# Side-chain preferences of a minibinder against RaiA

The target is the stationary phase translation inhibitor and ribosome stability factor RaiA (YfiA).

Target sequence: MKVEITGNNIDITPGIRERIEGKFKKLEAKRNLDIIGRHASVTKRANGKHKVEAYATIAGGKVVASAEQEDLFGAIREMYQKLERQLDKLQHKGEARRATHAQAPGVEEPEVELEEE

Starting binder sequence: QLSYRDYLQIFQDFISSPNPYEDLEEGLELIRRLQRAAAEAKAKAKTEEEREDAEEDEEMLRVSLADLLAEKERRRRAQ

Predicted complex (target, then binder):
């Protein structure tokens, strides 16, 4: 899988690259999407926070997300979750008939949300 | 005792530092600990999301291990 990854004030090591590429692989696999363009940038700010920006291009549009946290992998996870939500919105608009399970109760921590006691 | 997430945070700080190859032996030791912890987290996973997170960590650690070992060998040959 090819993701264009740039680093600002941080070296994009193989481990960091794999973490980001892994998120894009997961994004595509879970949605059966043909993503035609993938880009991410990681900026380490002077205050120690990491800003992760990314976009994914599909035939029906482009989704963009960013997140900033002191924890690099946390910022990557948050960015991925935002992209996931945006792609779900695009799929729902283009595939209204399939919306029946896109927001199943299990999406929100099914094991935690199921307790009646 | 330090949790899996605590060790992962330490590794993130290490690999995101200005010179992540400065302390190769520390990096290698952290990776060994994290690989065992990630395997345990995968075995204990109660949701598909938890298992997938552990598998992503295992892959990242595998790639990072290979990277640090290659750098260590390169430095050994440059002596």
């Amino acid at each position: 899988m090819k993701v264009e990854i740039t680093g600002n004030n941080i070296d994009i090591t193989p481990g960091i690259r794999e973490r980001i590429e892994g998120k894009f692989k997961k994004l595509e696999a879970k949605r059966n999407l043909d993503i035609i363009g993938r880009h991410a940038s990681v900026t380490k700010r002077a205050n120690g926070k990491h800003k992760v920006e990314a976009y994914a291009t599909i035939a029906g549009g482009k989704v963009v997300a960013s997140a900033e946290q002191e924890d690099l992998f946390g910022a990557i996870r948050e960015m991925y979750q935002k992209l996931e939500r945006q792609l779900d919105k695009l799929q729902h608009k283009g595939e209204a008939r399939r919306a029946t399970h896109a927001q199943a109760p299990g999406v929100e921590e099914p094991e935690v949300e199921l307790e009646e006691e | 005792q330090l949790s899996y997430r605590d060790y992962l945070q330490i590794f993130q700080d290490f690999i995101s530092s200005p010179n992540p190859y400065e302390d190769l032996e520390e990096g290698l030791e952290l990776i060994r600990r994290l690989q065992r912890a990630a395997a345990e987290a995968k075995a204990k996973a109660k949701t598909e999301e938890e298992r997938e997170d552990a598998e992503e960590d295992e892959e990242m650690l595998r790639v990072s291990l290979a990277d640090l070992l290659a750098e260590k060998e390169r430095r050994r040959r440059a002596q």

All structures and binding effects described here come from computation rather than measurement.

## 1. Asp67→Asn

Per the model, binding after Asp67→Asn falls far below that of the starting sequence, which remains the working design. Asp67, in binder helix 3, rests against target Pro14, whereas the variant cannot be placed reliably on RaiA. Asparagine keeps the size but removes the charge, suggesting that charge matters, although a contact with proline does not explain why.

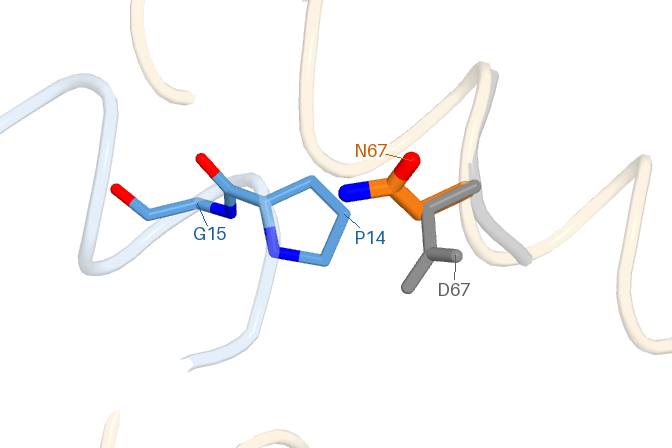
Asp67→Asn overlaid on the earlier pose, with the old side chain gray, the new one orange, and target Pro14 and Gly15 blue. These views use one predicted model apiece and draw its polar contacts as dashes; the description keeps to bonds found in a majority of the models.

## 2. Ser17→Tyr

Ser17→Tyr gives what is predicted to be a poorer binder than the working design. Ser17 lies in a binder loop and only grazes target Lys44; with tyrosine, no dependable binding geometry emerges. An aromatic ring may be hard to accommodate where a small polar residue sat.

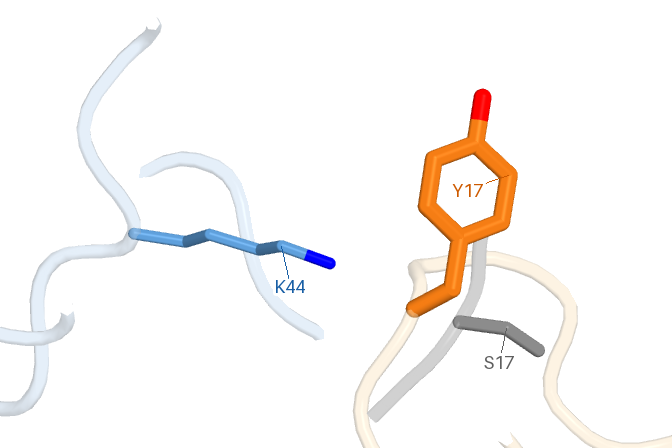
Ser17→Tyr beside target Lys44.

## 3. Ile15→Gln

Upon Ile15→Gln, the complex is expected to form much less readily. Ile15, in binder helix 1, makes only glancing contact with target Thr13 and Ile16, and the variant's placement is uncertain. Such light contact hardly accounts for the loss, so the hydrophobic side chain may also support the binder's own fold.

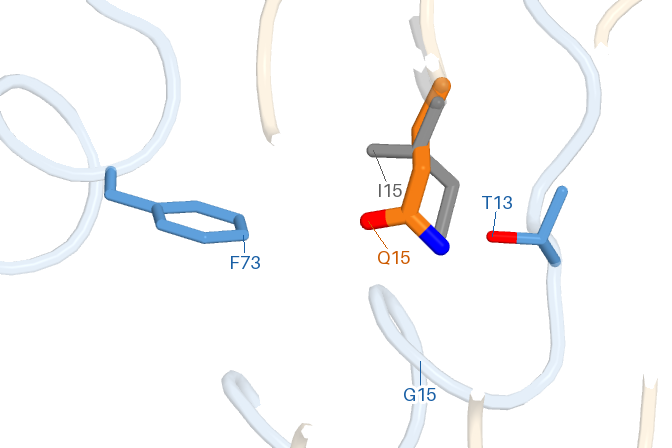
Ile15→Gln overlaid on the earlier pose, with target Thr13, Gly15 and Phe73.

## 4. Gln12→Phe

Consider Gln12→Phe, which worsens predicted binding. From binder helix 1, Gln12 lies against target Asp71 and Phe73, hydrogen bonding to Asp71 and to the Phe73 backbone. The variant yields no trustworthy arrangement, plausibly because the phenyl ring adds bulk and cannot make those hydrogen bonds.

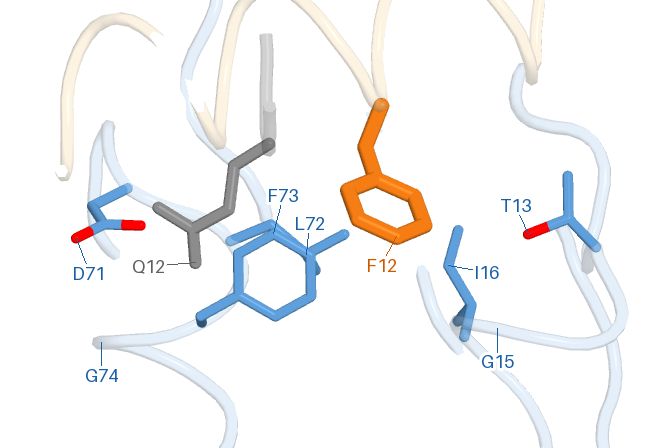
Gln12→Phe among target residues including Asp71, Leu72 and Phe73.

## 5. Ser64→Asn

In the model, the Ser64→Asn variant seems to bind far less strongly than the working design. Ser64, in binder helix 3, just brushes target Gly15, and the asparagine variant has no well-defined position on RaiA. Glycine lets a neighbouring helix approach closely, which may leave too little room for an amide.

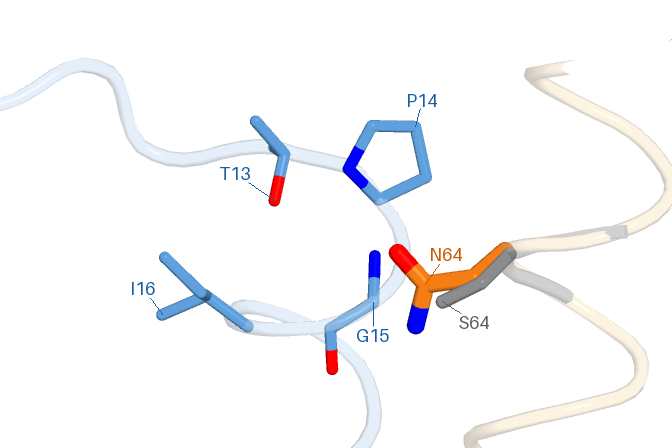
Ser64→Asn overlaid on the earlier pose, near target Thr13, Pro14, Gly15 and Ile16.

## 6. Glu56→Tyr

With Glu56→Tyr, the computed association deteriorates sharply. Glu56, in binder helix 3, lies along target Lys23 and forms salt bridges with Lys23 and Lys26. The variant cannot be docked with confidence, probably because a neutral ring is a poor substitute for a carboxylate facing these lysines.

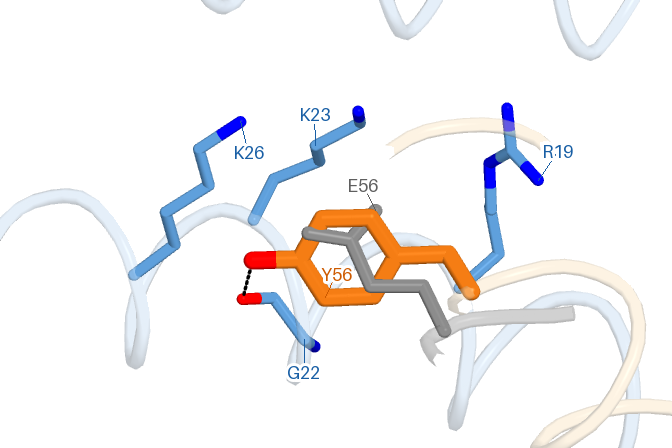
Glu56→Tyr with target Arg19, Gly22, Lys23 and Lys26.

## 7. Glu59→His

Modelled binding after Glu59→His moves downward relative to the working design. Glu59, in binder helix 3, touches target Glu18, bringing like charges together. Removing that repulsion might look helpful, yet the histidine variant has no reliable binding mode. The contacts leave this result unexplained.

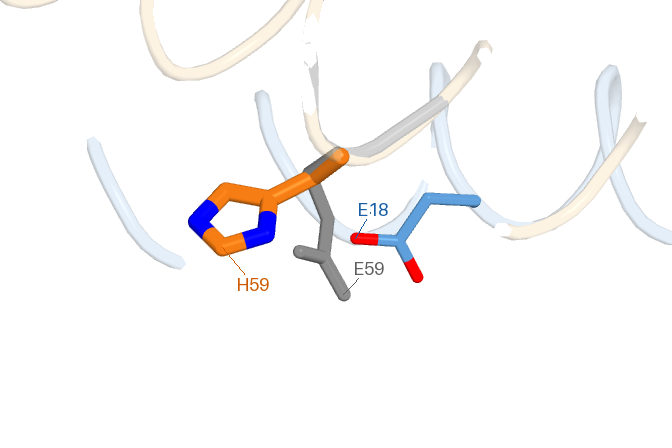
Glu59→His beside target Glu18.

## 8. Gln12→Trp

Gln12→Trp makes for a much poorer predicted binder than the working design. Glutamine's hydrogen bonds to target Asp71 and the Phe73 backbone give way to an unresolved interface. Tryptophan is larger than phenylalanine and fares worse, consistent with limited space beside this part of RaiA.

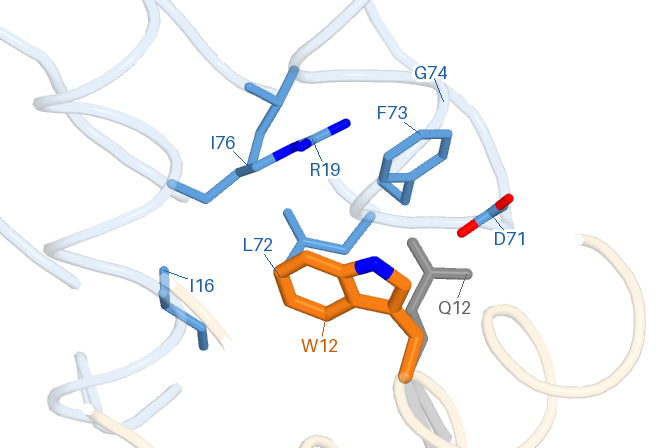
Gln12→Trp among target residues including Ile16, Asp71, Leu72 and Phe73.

## 9. Ser17→Asp

Upon Ser17→Asp, the complex is predicted to form far less readily. An acid could in principle pair with target Lys44, which serine only skims, but no convincing complex results. Since tyrosine also loses ground here, the binder loop may depend on a small, neutral residue.

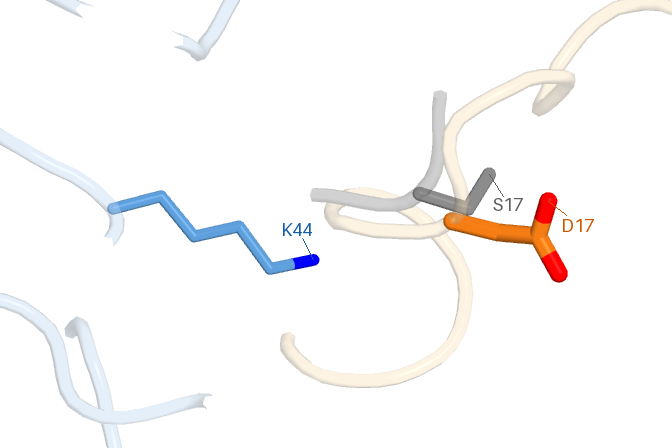
Ser17→Asp overlaid on the earlier pose, near target Lys44.

## 10. Glu56→Lys

Consider Glu56→Lys, which greatly weakens computed binding. The mutation puts a positive charge where glutamate paired with target Lys23 and Lys26, and the variant finds no clear placement. Together with the tyrosine result, this suggests that losing the acid is costly whether or not repulsion is added.

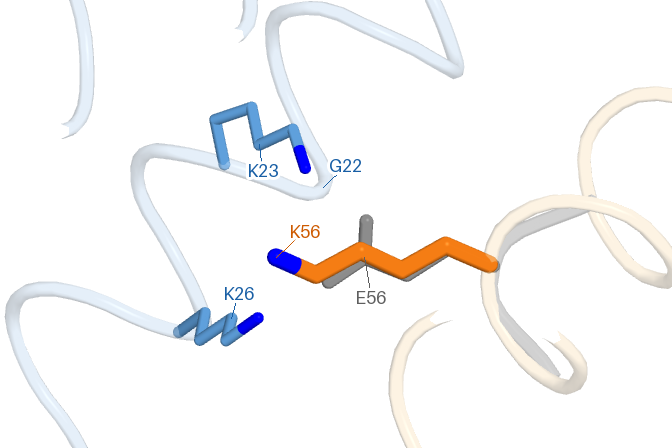
Glu56→Lys overlaid on the earlier pose, with target Gly22, Lys23 and Lys26.

## 11. Val63→Phe

The Val63→Phe variant appears, by prediction, to bind much less strongly than the working design. Val63, in binder helix 3, nestles against target Pro14 and Glu18; with phenylalanine, the bound geometry is uncertain. A compact side chain presumably fits between the helices, where a ring could hold them apart.

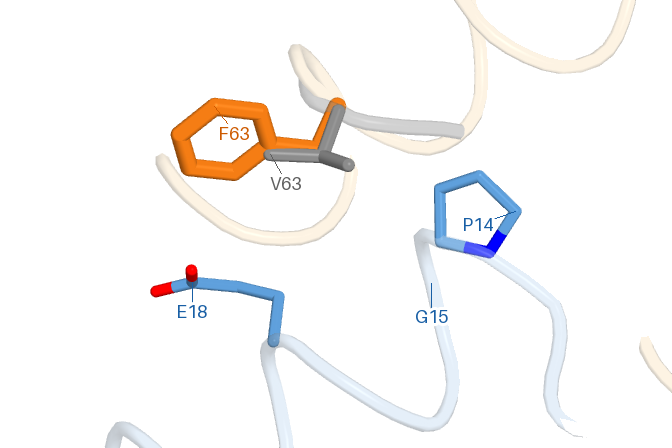
Val63→Phe overlaid on the earlier pose, with target Pro14, Gly15 and Glu18.

## 12. Asp13→Gln

With Asp13→Gln, the modelled association improves, and this variant becomes the working design. Neither residue at this position in binder helix 1 keeps a steady contact with RaiA, so direct interactions do not explain the gain. Glutamine generally suits helices better than aspartate and may help indirectly.

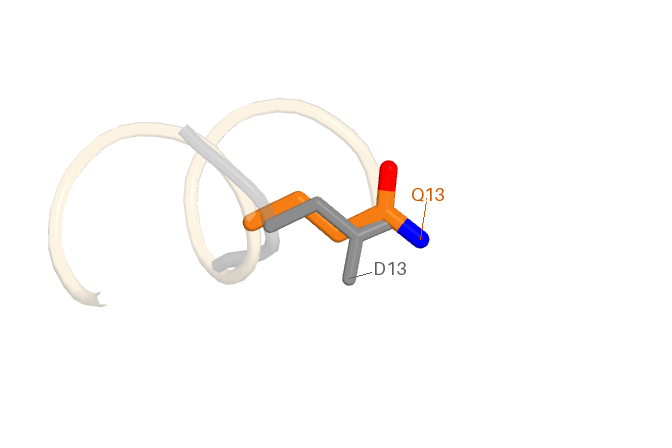
Asp13→Gln, with no target residue close enough to be drawn.

## 13. Asp57→Gln

Per the model, binding after Asp57→Gln drops steeply relative to the new working design. Asp57, in binder helix 3, forms a salt bridge with target Arg19, while the variant lacks a credible bound structure. A neutral amide probably cannot replace that charge pairing, and the aspartate stays.

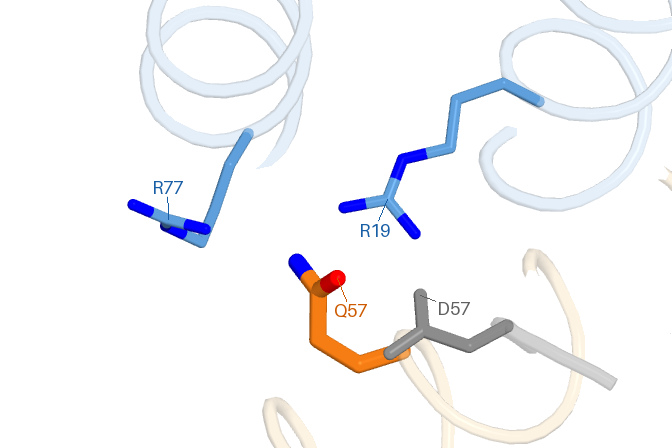
Asp57→Gln with target Arg19 and Arg77.

## 14. Pro20→Gln

Pro20→Gln is expected to give a poorer binder than the working design and is not retained. In binder helix 2, proline and glutamine alike make only marginal contact with target Thr13. The unchanged contact offers no explanation, though proline's rigidity may help shape the start of this helix.

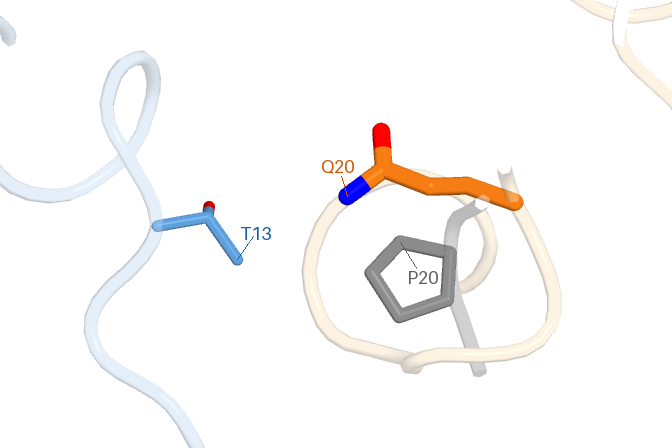
Pro20→Gln beside target Thr13.

## 15. Gln12→Ser

Upon Gln12→Ser, the complex forms more readily in the model, and the mutation joins Gln13 in the working design. Serine keeps the hydrogen bonds that glutamine makes at this stage to target Asp71 and the Leu72 backbone. It gives up the bond to the Phe73 backbone and the packing against Asp71 and Phe73.

Elsewhere, binder Ser16 gains packing and a hydrogen bond with target His50, and binder Glu56 pairs with target Arg19, while binder Asp53 loses its salt bridge to target Arg77. Given the losses with phenylalanine and tryptophan, a small polar residue may let helix 1 settle more comfortably.

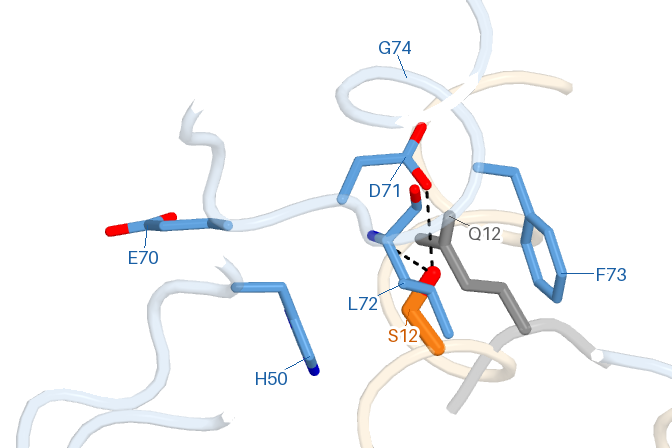
Gln12→Ser among target residues including His50, Asp71, Leu72 and Phe73.

## 16. Met60→Leu

Consider Met60→Leu, which improves predicted binding and is carried forward with Ser12 and Gln13. In binder helix 3, both side chains sit against target Gly15, Arg19 and Phe73. Leucine is less flexible and may cover this patch at a lower conformational cost.

Other shifts could contribute. Binder Glu49 and Asp53 gain salt bridges to target Arg77, while binder Ser12 and Ser16 lose their hydrogen bonds to the target's Leu72 backbone and His50, respectively. The salt bridge from binder Glu56 to target Arg19 also disappears.

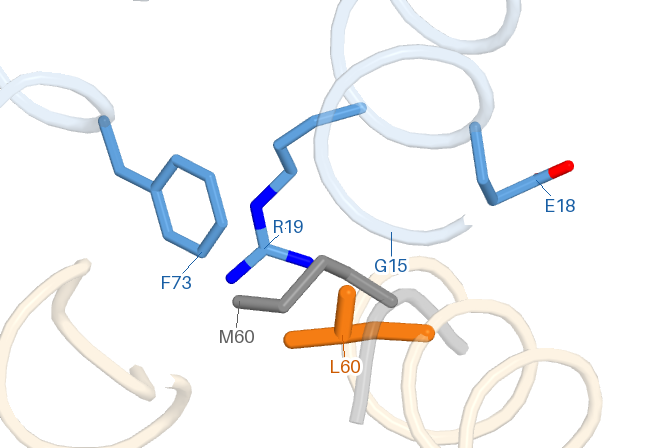
Met60→Leu with target Gly15, Glu18, Arg19 and Phe73.

## 17. Tyr4→Phe

The Tyr4→Phe variant is computed to bind far less strongly than the working design, so tyrosine stays. In the current model, Tyr4 of binder helix 1 lies against target Ile16, His50, Leu72 and Phe73, with a backbone hydrogen bond to Asp71. Phenylalanine keeps no persistent target contact, and the salt bridge from binder Glu49 to target Arg77 is lost. Only a hydroxyl is removed, so it may help seat the ring, although no hydrogen bond from it to RaiA is identified.

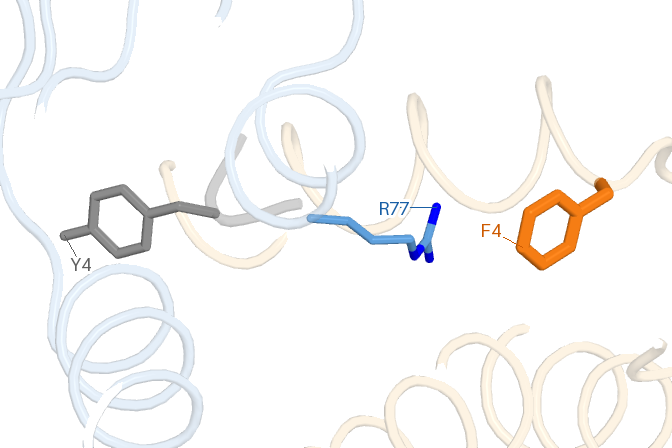
Tyr4→Phe with the old binder overlaid on the new pose, showing target Arg77.

## The best design and what RaiA favors

The best design combines Gln12→Ser, Asp13→Gln and Met60→Leu, and is predicted to bind far better than the starting sequence, with a confidently modelled interface.

Final binder sequence: QLSYRDYLQIFSQFISSPNPYEDLEEGLELIRRLQRAAAEAKAKAKTEEEREDAEEDEELLRVSLADLLAEKERRRRAQ

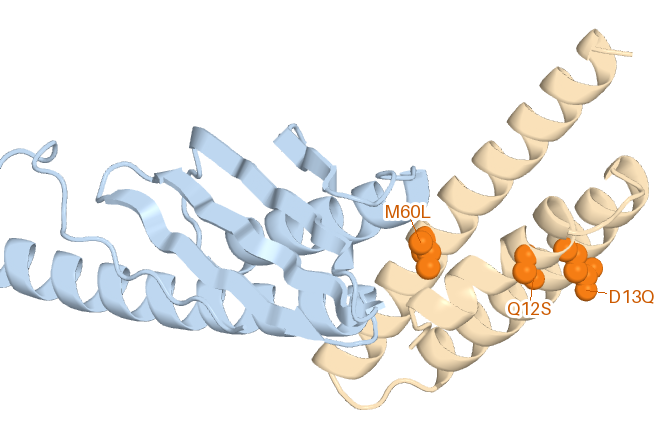
The whole final complex, with the target pale blue, the binder pale orange and the side chains that differ from the start as orange spheres.

The predictions favor an acidic helix 3 facing RaiA's basic residues. Binder Glu52 and Glu56 pair with the target patch of Lys23, Lys26 and Lys30, binder Asp57 with target Arg19, and binder Glu49 and Asp53 with target Arg77. Of these acids, only Glu56 and Asp57 are tested by mutation. Further along, compact hydrophobic side chains are preferred: binder Leu60 against target Gly15, Arg19 and Phe73, and binder Val63 against target Pro14 and Glu18.

In helix 1, the predictions favor tyrosine at position 4, a small polar residue at 12 and glutamine at 13. In the final model, binder Tyr4 and Tyr7 pack around target Phe73, supported by hydrogen bonds from binder Gln1, Leu2 and Arg5. The starting model instead relies on binder residues 8, 12 and 16, so this helix's placement is less consistent than that of helix 3.

The predictions disfavor aromatic bulk at binder positions 12, 17 and 63, and the tested replacements of the acids at 56, 57, 59 and 67. They also favor keeping binder Ile15, Ser17, Pro20 and Ser64, where even a light contact with the target does not imply freedom to mutate.